Student: The target is a universal stress protein from Oxalobacteraceae: MLKILLAVDGSENSLRAAAYIIKRASAAKDAHEVQLLNVQHPLHGDISAFVGSAQVKQYHHDEGMKAIAKARTMLEQAGIAHQYHLFVGDPASTVVRCAREWGCDEIAVGTQGHTAIANLFLGSVSSKIVSLSDVPVLLVK
The starting design is a 74-residue minibinder: MEDVEVYEDGDQYKVAKRFEIEGKLLLVYFLVSKERLDPKVLYVAEPDNDPDLVRENHRSMKREIREFLEEYQQ

Structure prediction before any mutation:
């Protein structure tokens, strides 16, 4: 059983990462389990000062569910074993903590990467994930 | 694989190395802190790469890169 943390934000990049993992899992002899994760940034203090804490929680829940909706449907339709998780906090540290706590073998993220090592550019979140991770990080373009 | 590419970027090395494992050639990339020499494995999805071999061998790959960089710094 290979346990993959798939971090998605609803972007085309993250959906390409979902598609790649599904293709790999469907062709693999070893079973794959996907931990589908979205991490929402906390609302800025200006906004939270005007709304209650319950409204803030509902906002983050709705945005998180929107972010994972298509990837979750893709995993369900492909018959890939998965669970989804929604958190609020710093994306990079939360992703790495969850991978460690859940015993994931790999973290997968989508990116607009480039091909040469000298030109390899990681976004700020992806760069922090790589620097903090104890497991290999898969970059999907 | 004997070929290693090393690029320095601030307080880190960016390293690319080819490994031969179980008859397959793997290109693996590492980000390595110069201070700690603690390689972090990263892998780009490519048709010919074998991600299972990377996951199964990443600890030994890290050790090899750290030992190489210890000599490289001398």
């Amino acid at each position: 059983m290979l346990k993959i943390l798939l971090a998605v934000d609803g972007s085309e990049n993250s959906l390409r990462a979902a598609a790649y993992i599904i293709k790999r899992a469907s062709a693999a002899k070893d079973a794959h389990e996907v931990q589908l994760l979205n991490v929402q940034h906390p609302l800025h203090g200006d906004i939270s000062a005007f709304v209650g804490s319950a409204q803030v929680k509902q906002y983050h829940h709705d945005e998180g569910m929107k972010a994972i909706a298509k990837a979750r449907t893709m995993l369900e339709q492909a018959g890939i074993a998965h669970q989804y998780h929604l958190f609020v906090g710093d994306p990079a540290s939360t992703v790495v903590r969850c991978a460690r706590e859940w015993g994931c073998d790999e973290i997968a993220v989508g990116t607009q990467g480039h091909t040469a090592i000298a030109n390899l550019f990681l976004g700020s979140v992806s760069s922090k994930i790589v620097s903090l991770s104890d497991v290999p990080v898969l970059l999907v373009k | 694989m004997e070929d290693v590419e090393v690029y320095e970027d601030g307080d880190q090395y960016k390293v690319a190395k080819r490994f031969e494992i179980e008859g397959k050639l793997l290109l693996v990339y590492f980000l390595v802190s110069k201070e700690r020499l603690d390689p972090k494995v990263l892998y780009v999805a490519e048709p010919d790469n074998d991600p299972d071999l990377v996951r199964e061998n990443h600890r030994s790959m890290k050790r090899e890169i750290r030992e190489f960089l210890e000599e490289y710094q001398q």

What is the site like?

Tutor: It centres on a hydrophobic target strand, Val137 to Val140, flanked by Asp134, Pro136 and Lys141. Nearby helices supply Tyr20, Arg24, Ile117, Phe121 and Val130. The starting binder has no reliable placement on the target. All structures and outcomes here are computed predictions about the interface, not measurements.

Student: Does Pro51Asp, in the binder's helix, tighten or loosen the modelled complex?

Tutor: It loosens it, so we keep the start. A rigid ring becomes an acid, but neither version docks convincingly, so contacts cannot explain the result.

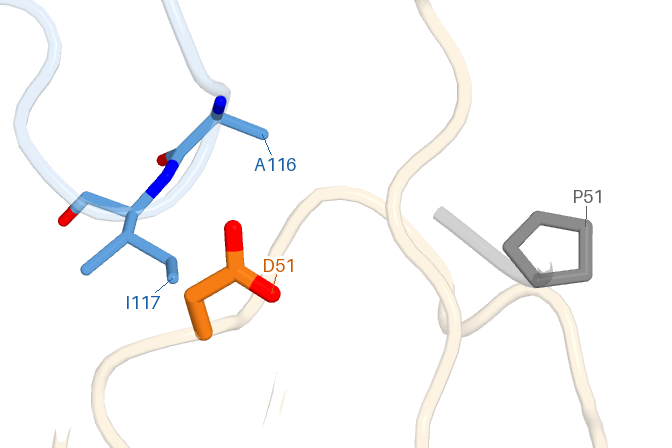
Pro51Asp near target Ala116 and Ile117, with the old binder overlaid on the new pose (old side chain gray, new orange, target blue). The close-ups each come from a single predicted structure, whose polar contacts are dashed; the discussion ignores those that don't recur across predictions.

Student: With Asp52Glu next door, does the binder hold on as well?

Tutor: About as well, in the prediction. The longer acid finds no lasting target contact, and the start remains the working design.

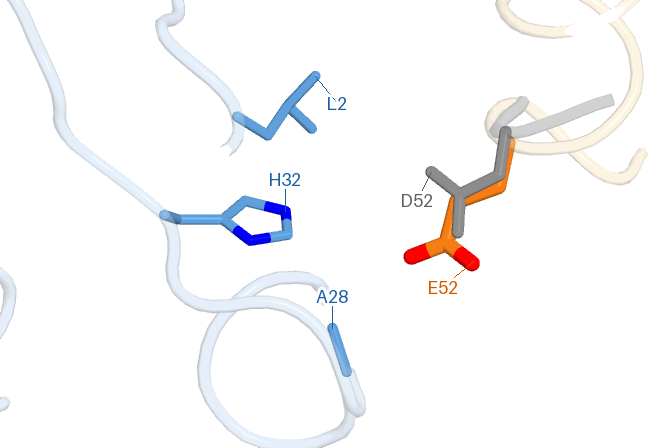
Asp52Glu, with target Leu2, Ala28 and His32.

Student: Up, down or flat: how do the strand swaps Lys14Phe and Tyr43Val affect predicted binding?

Tutor: Far up, and this candidate becomes the working design. The binder now has a defined position. Its Val43 forms backbone hydrogen bonds with target Val137 and Leu139, pairing strand with strand, and rests against Leu138. Binder Phe14 meets target Ile117. Valine favors strands and phenylalanine suits a greasy surface, but neither swap can be credited alone.

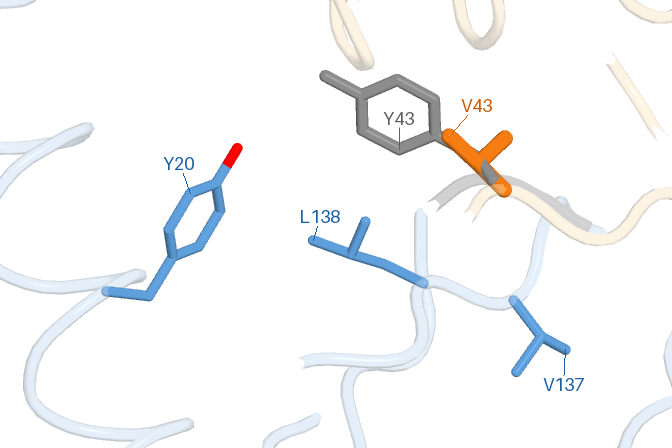
Tyr43Val, with target Tyr20, Val137 and Leu138.

Student: Is binding diminished by Ala16Ser, in the binder's second strand?

Tutor: No, it is predicted to be enhanced, and we keep the swap. Alanine has no consistent target contact, while serine grazes target Ile117. So faint a touch hardly explains the gain.

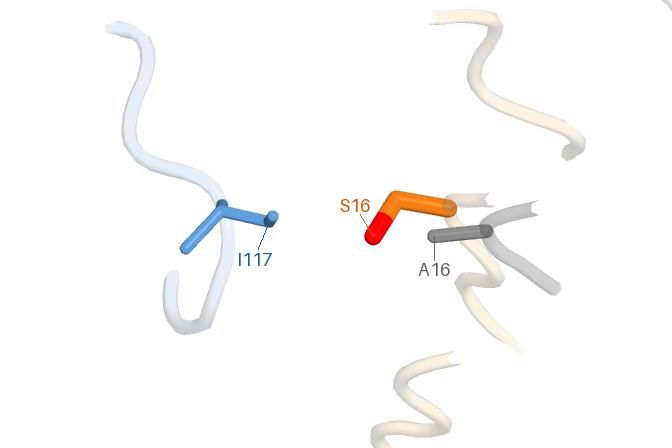
Ala16Ser, with target Ile117.

Student: How does Lys40Pro, in the pairing strand, alter recognition of the target?

Tutor: Predicted recognition worsens sharply, so lysine stays. It lies against target Val130 and Ser131 and forms a salt bridge with Asp134, whereas the proline candidate has no dependable pose. Proline lacks both the charge and a backbone NH, and probably distorts the strand.

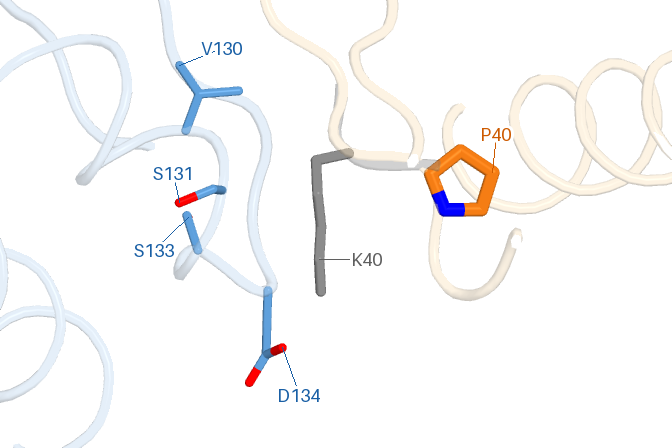
Lys40Pro overlaid on the earlier pose, with target Val130, Ser131, Ser133 and Asp134.

Student: Do Phe14Lys and Val43Tyr together tighten or loosen the modelled complex?

Tutor: They loosen it greatly and are dropped. Binder Phe14, by now against target Leu120, gives way to a lysine against Ile117. Binder Tyr43 keeps the backbone pairing and even hydrogen-bonds to target Glu106, but binder Leu31 and Pro51 lose target Ser131 and Leu138, respectively. The bulky ring may shift the binder, though the lysine could also be responsible.

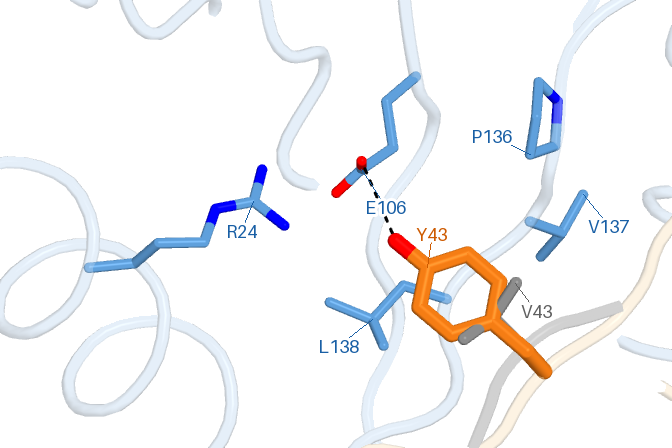
Val43Tyr, with target Arg24, Glu106 and Pro136 to Leu138.

Student: With Pro51Leu and Lys62Tyr in its helix, does the binder hold on as well?

Tutor: No, far less well in the model, and neither is kept. Binder Pro51 sits against target Leu138, and binder Lys62 just reaches target Asp134. With both replaced, no clear docking emerges, and their effects cannot be separated.

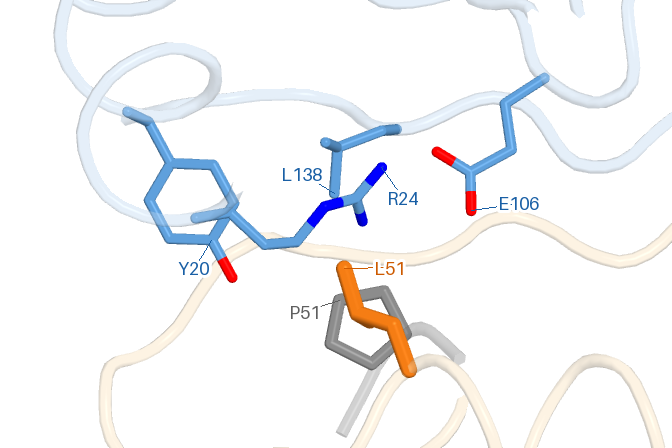
Pro51Leu, with target Tyr20, Arg24, Glu106 and Leu138.

Student: Is predicted binding up, down or flat with Leu42Lys, in the pairing strand?

Tutor: Far down, so the working design stands. Leucine nestles among target Leu120, Leu122, Val130, Val137 and Leu139. With lysine the binder loses its defined placement, probably because burying a charge in that oily patch is costly.

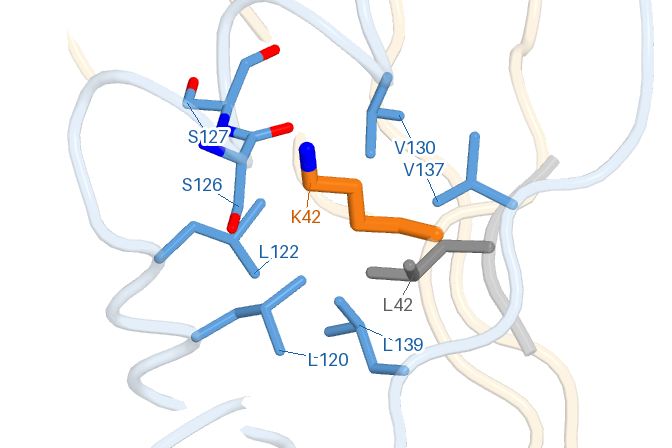
Leu42Lys overlaid on the earlier pose, with target Leu120, Leu122, Val130, Val137 and Leu139.

Student: Is binding diminished by Ile21Val with Leu42Ala?

Tutor: No, computed binding is enhanced, and both carry forward. Binder position 21, in the second strand, has no steady target contact either way. Binder Ala42 touches only target Val130 and Leu139, but binder Phe14 gains target Phe121, and binder Val44 gains target Leu139. A smaller nonpolar residue may let its neighbours settle closer, although the alanine is never tested alone.

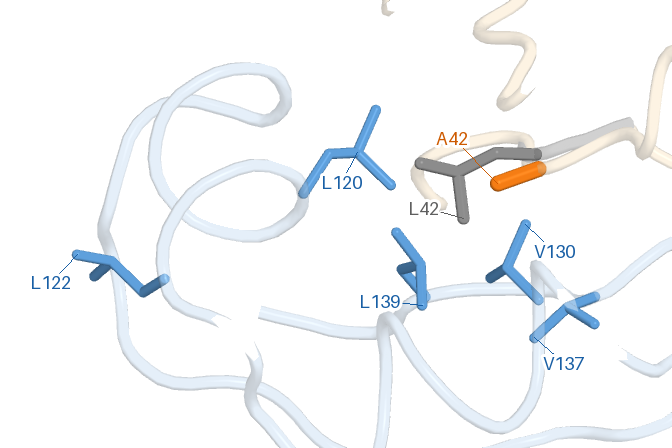
Leu42Ala, with target Leu120, Leu122, Val130, Val137 and Leu139.

Student: How does Ala45Arg, in the loop after the pairing strand, alter recognition?

Tutor: It worsens in the prediction, so alanine stays. Both residues touch target Tyr20 and Val140 and bond to the Leu139 backbone. Arginine, however, loses target Leu138 and approaches Lys23, where like charges probably repel.

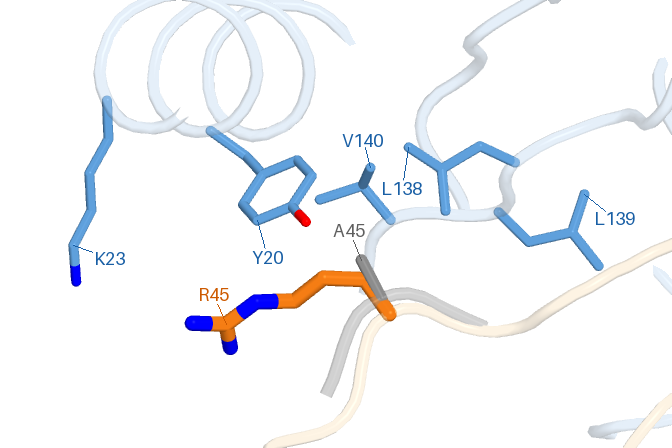
Ala45Arg, with target Tyr20, Lys23 and Leu138 to Val140.

Student: Do Val41Ile in the pairing strand and Arg55Lys in the helix tighten or loosen the modelled complex?

Tutor: They loosen it substantially, and both are discarded. Isoleucine retains valine's contact with target Pro136 and backbone bond to Val137. Binder position 55 trades target Leu2 for a salt bridge with Asp105. Among other shifts, binder Glu46 loses its salt bridge to target Lys141, and binder Val44 leaves target Leu139. Those losses may outweigh the gains, but either swap could cause them.

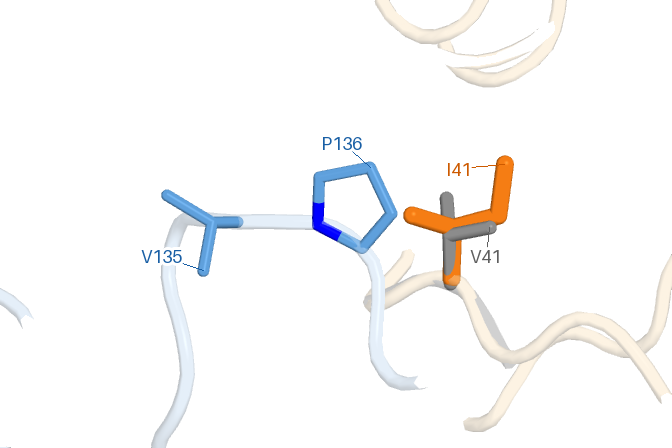
Val41Ile, with target Val135 and Pro136.

Student: Does the Arg55His candidate hold on as well as the working design?

Tutor: No, it is predicted to hold less well, so arginine remains. Histidine gives up target Leu2 and only brushes Asp105, Glu106 and Pro136, while binder Val44 loses target Leu139. The ring may find no snug replacement contact.

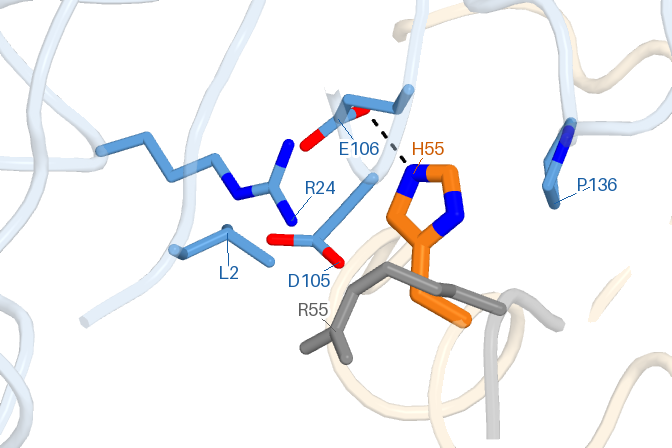
Arg55His, with target Leu2, Arg24, Asp105, Glu106 and Pro136.

Student: And Arg55Val: up, down or flat?

Tutor: Predicted binding is about flat, and the swap is not adopted. Valine meets target Glu106 instead of Leu2. The binder's helix gains contacts with target Tyr20, Arg24 and Pro136, while its strands give up contacts with Leu120 and Leu139, perhaps an even trade.

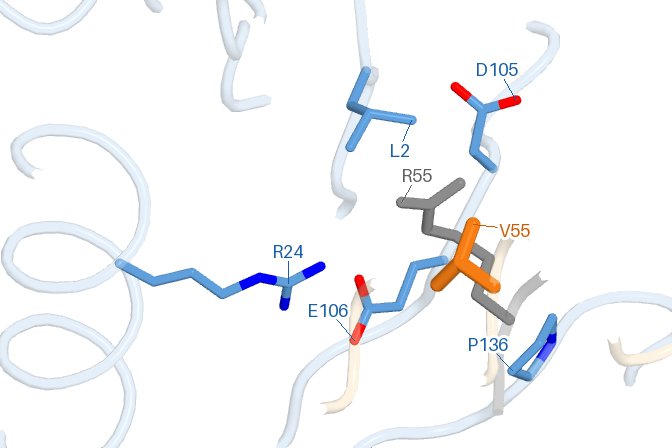
Arg55Val, with target Leu2, Arg24, Asp105, Glu106 and Pro136.

Student: Is binding diminished by His58Gln, further along the helix?

Tutor: No, it is enhanced in the model, giving a new working design. Both residues lean on target Pro136. Binder Pro51 gains target Arg24, but binder Tyr29 loses target Leu120 and some like charges draw closer. Flexible glutamine may fit more easily, though the contacts leave the reason unclear.

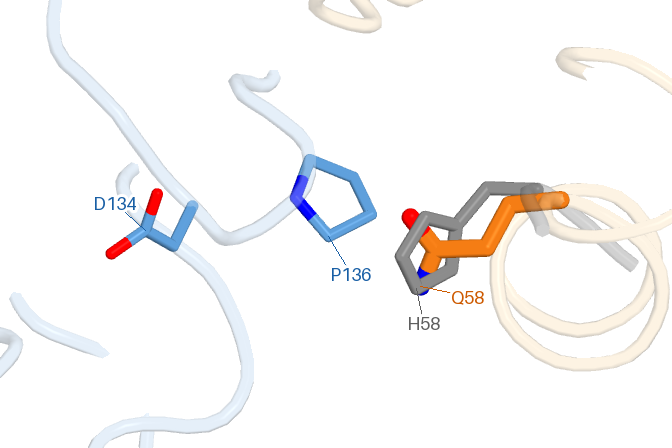
His58Gln, with target Asp134 and Pro136.

Student: How does Val43Ile alter recognition?

Tutor: Predicted recognition is essentially unchanged, and valine stays. Isoleucine makes the same backbone bonds to target Val137 and Leu139 and also contacts Leu138. Both are beta-branched, which seems to suit this strand position.

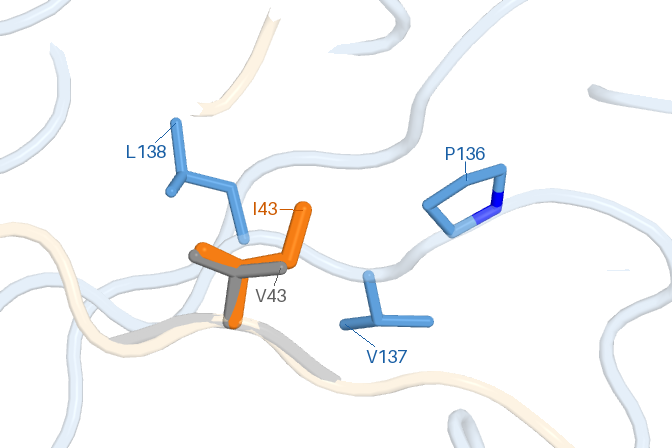
Val43Ile, with target Pro136, Val137 and Leu138.

Student: Does Phe68Tyr, late in the helix, tighten or loosen the complex?

Tutor: Neither; the modelled complex is about as tight, so phenylalanine remains. Neither ring steadily engages the target, although binder Tyr29 regains target Leu120.

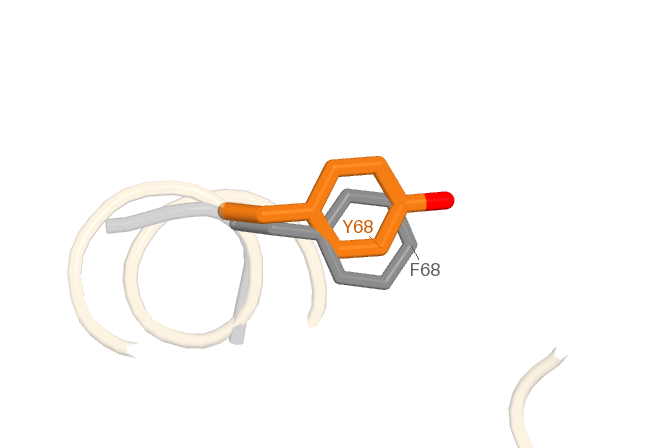
Phe68Tyr, with no target residue close enough to draw.

Student: With Gln12Glu in its second strand, does the binder hold on as well?

Tutor: Yes, about as well by prediction, and we keep glutamine. Both merely skim target Ser131, so the added charge probably has little to act on.

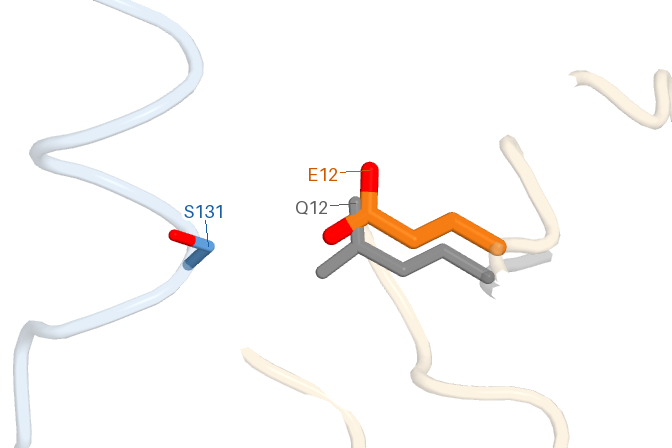
Gln12Glu, with target Ser131.

Student: Up, down or flat for Ala42His with Val43Tyr?

Tutor: Predicted binding goes far down, and the pair is rejected. Binder Ala42 fits against target Val130 and Leu139 while binder Val43 pairs the strands, but the candidate has no reliable pose. A polar ring in the oily patch and a bulky neighbour may disrupt that pairing; their separate shares are unknown.

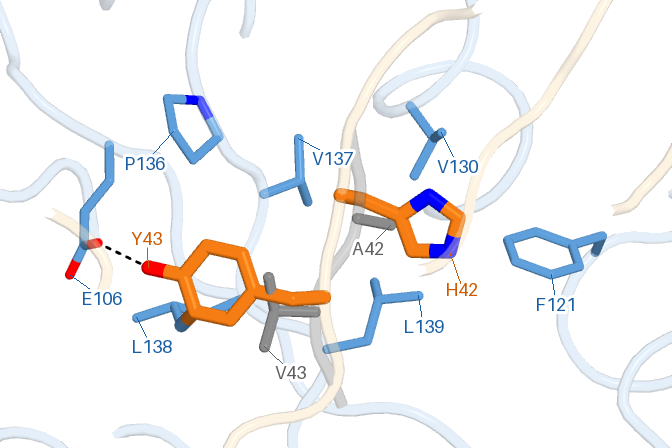
Ala42His and Val43Tyr, with target Glu106, Phe121, Val130 and Pro136 to Leu139.

Student: Which design comes out best overall?

Tutor: The one carrying Lys14Phe, Ala16Ser, Ile21Val, Leu42Ala, Tyr43Val and His58Gln. It has a confidently modelled interface and is predicted to bind far better than the start: MEDVEVYEDGDQYFVSKRFEVEGKLLLVYFLVSKERLDPKVAVVAEPDNDPDLVRENQRSMKREIREFLEEYQQ

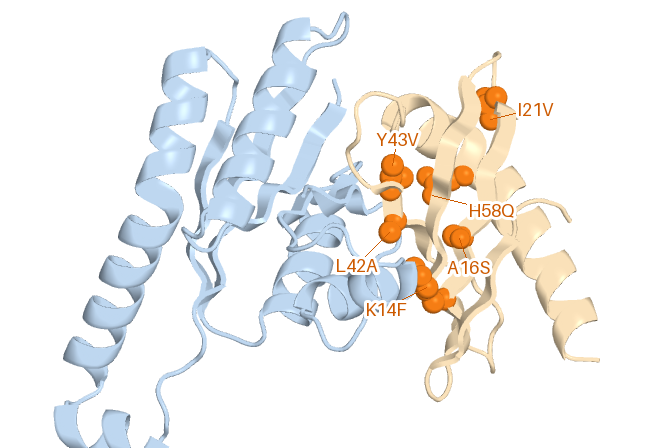
The final complex, target pale blue and binder pale orange, with side chains that differ from the start as orange spheres.

Student: So what does this target want from a binder?

Tutor: The predictions favor backbone pairing from binder Val41, Val43 and Ala45 to target Val137 and Leu139. Along that stretch of binder, they favor valine or isoleucine at 43, small nonpolar residues at 42 and 45, and Lys40 and Glu46 to form salt bridges with target Asp134 and Lys141.

Alongside, binder Phe14 covers target Ile117 and Phe121, while the binder's helix sets Pro51 against target Arg24 and Gln58 against target Pro136. Binder position 55 accepts arginine or valine.

In the binder, the predictions disfavor proline at 40, lysine at 42, arginine at 45 and histidine at 55. Tyrosine at 43 and replacements for Pro51 also look risky, though that evidence comes from paired swaps or uncertain poses.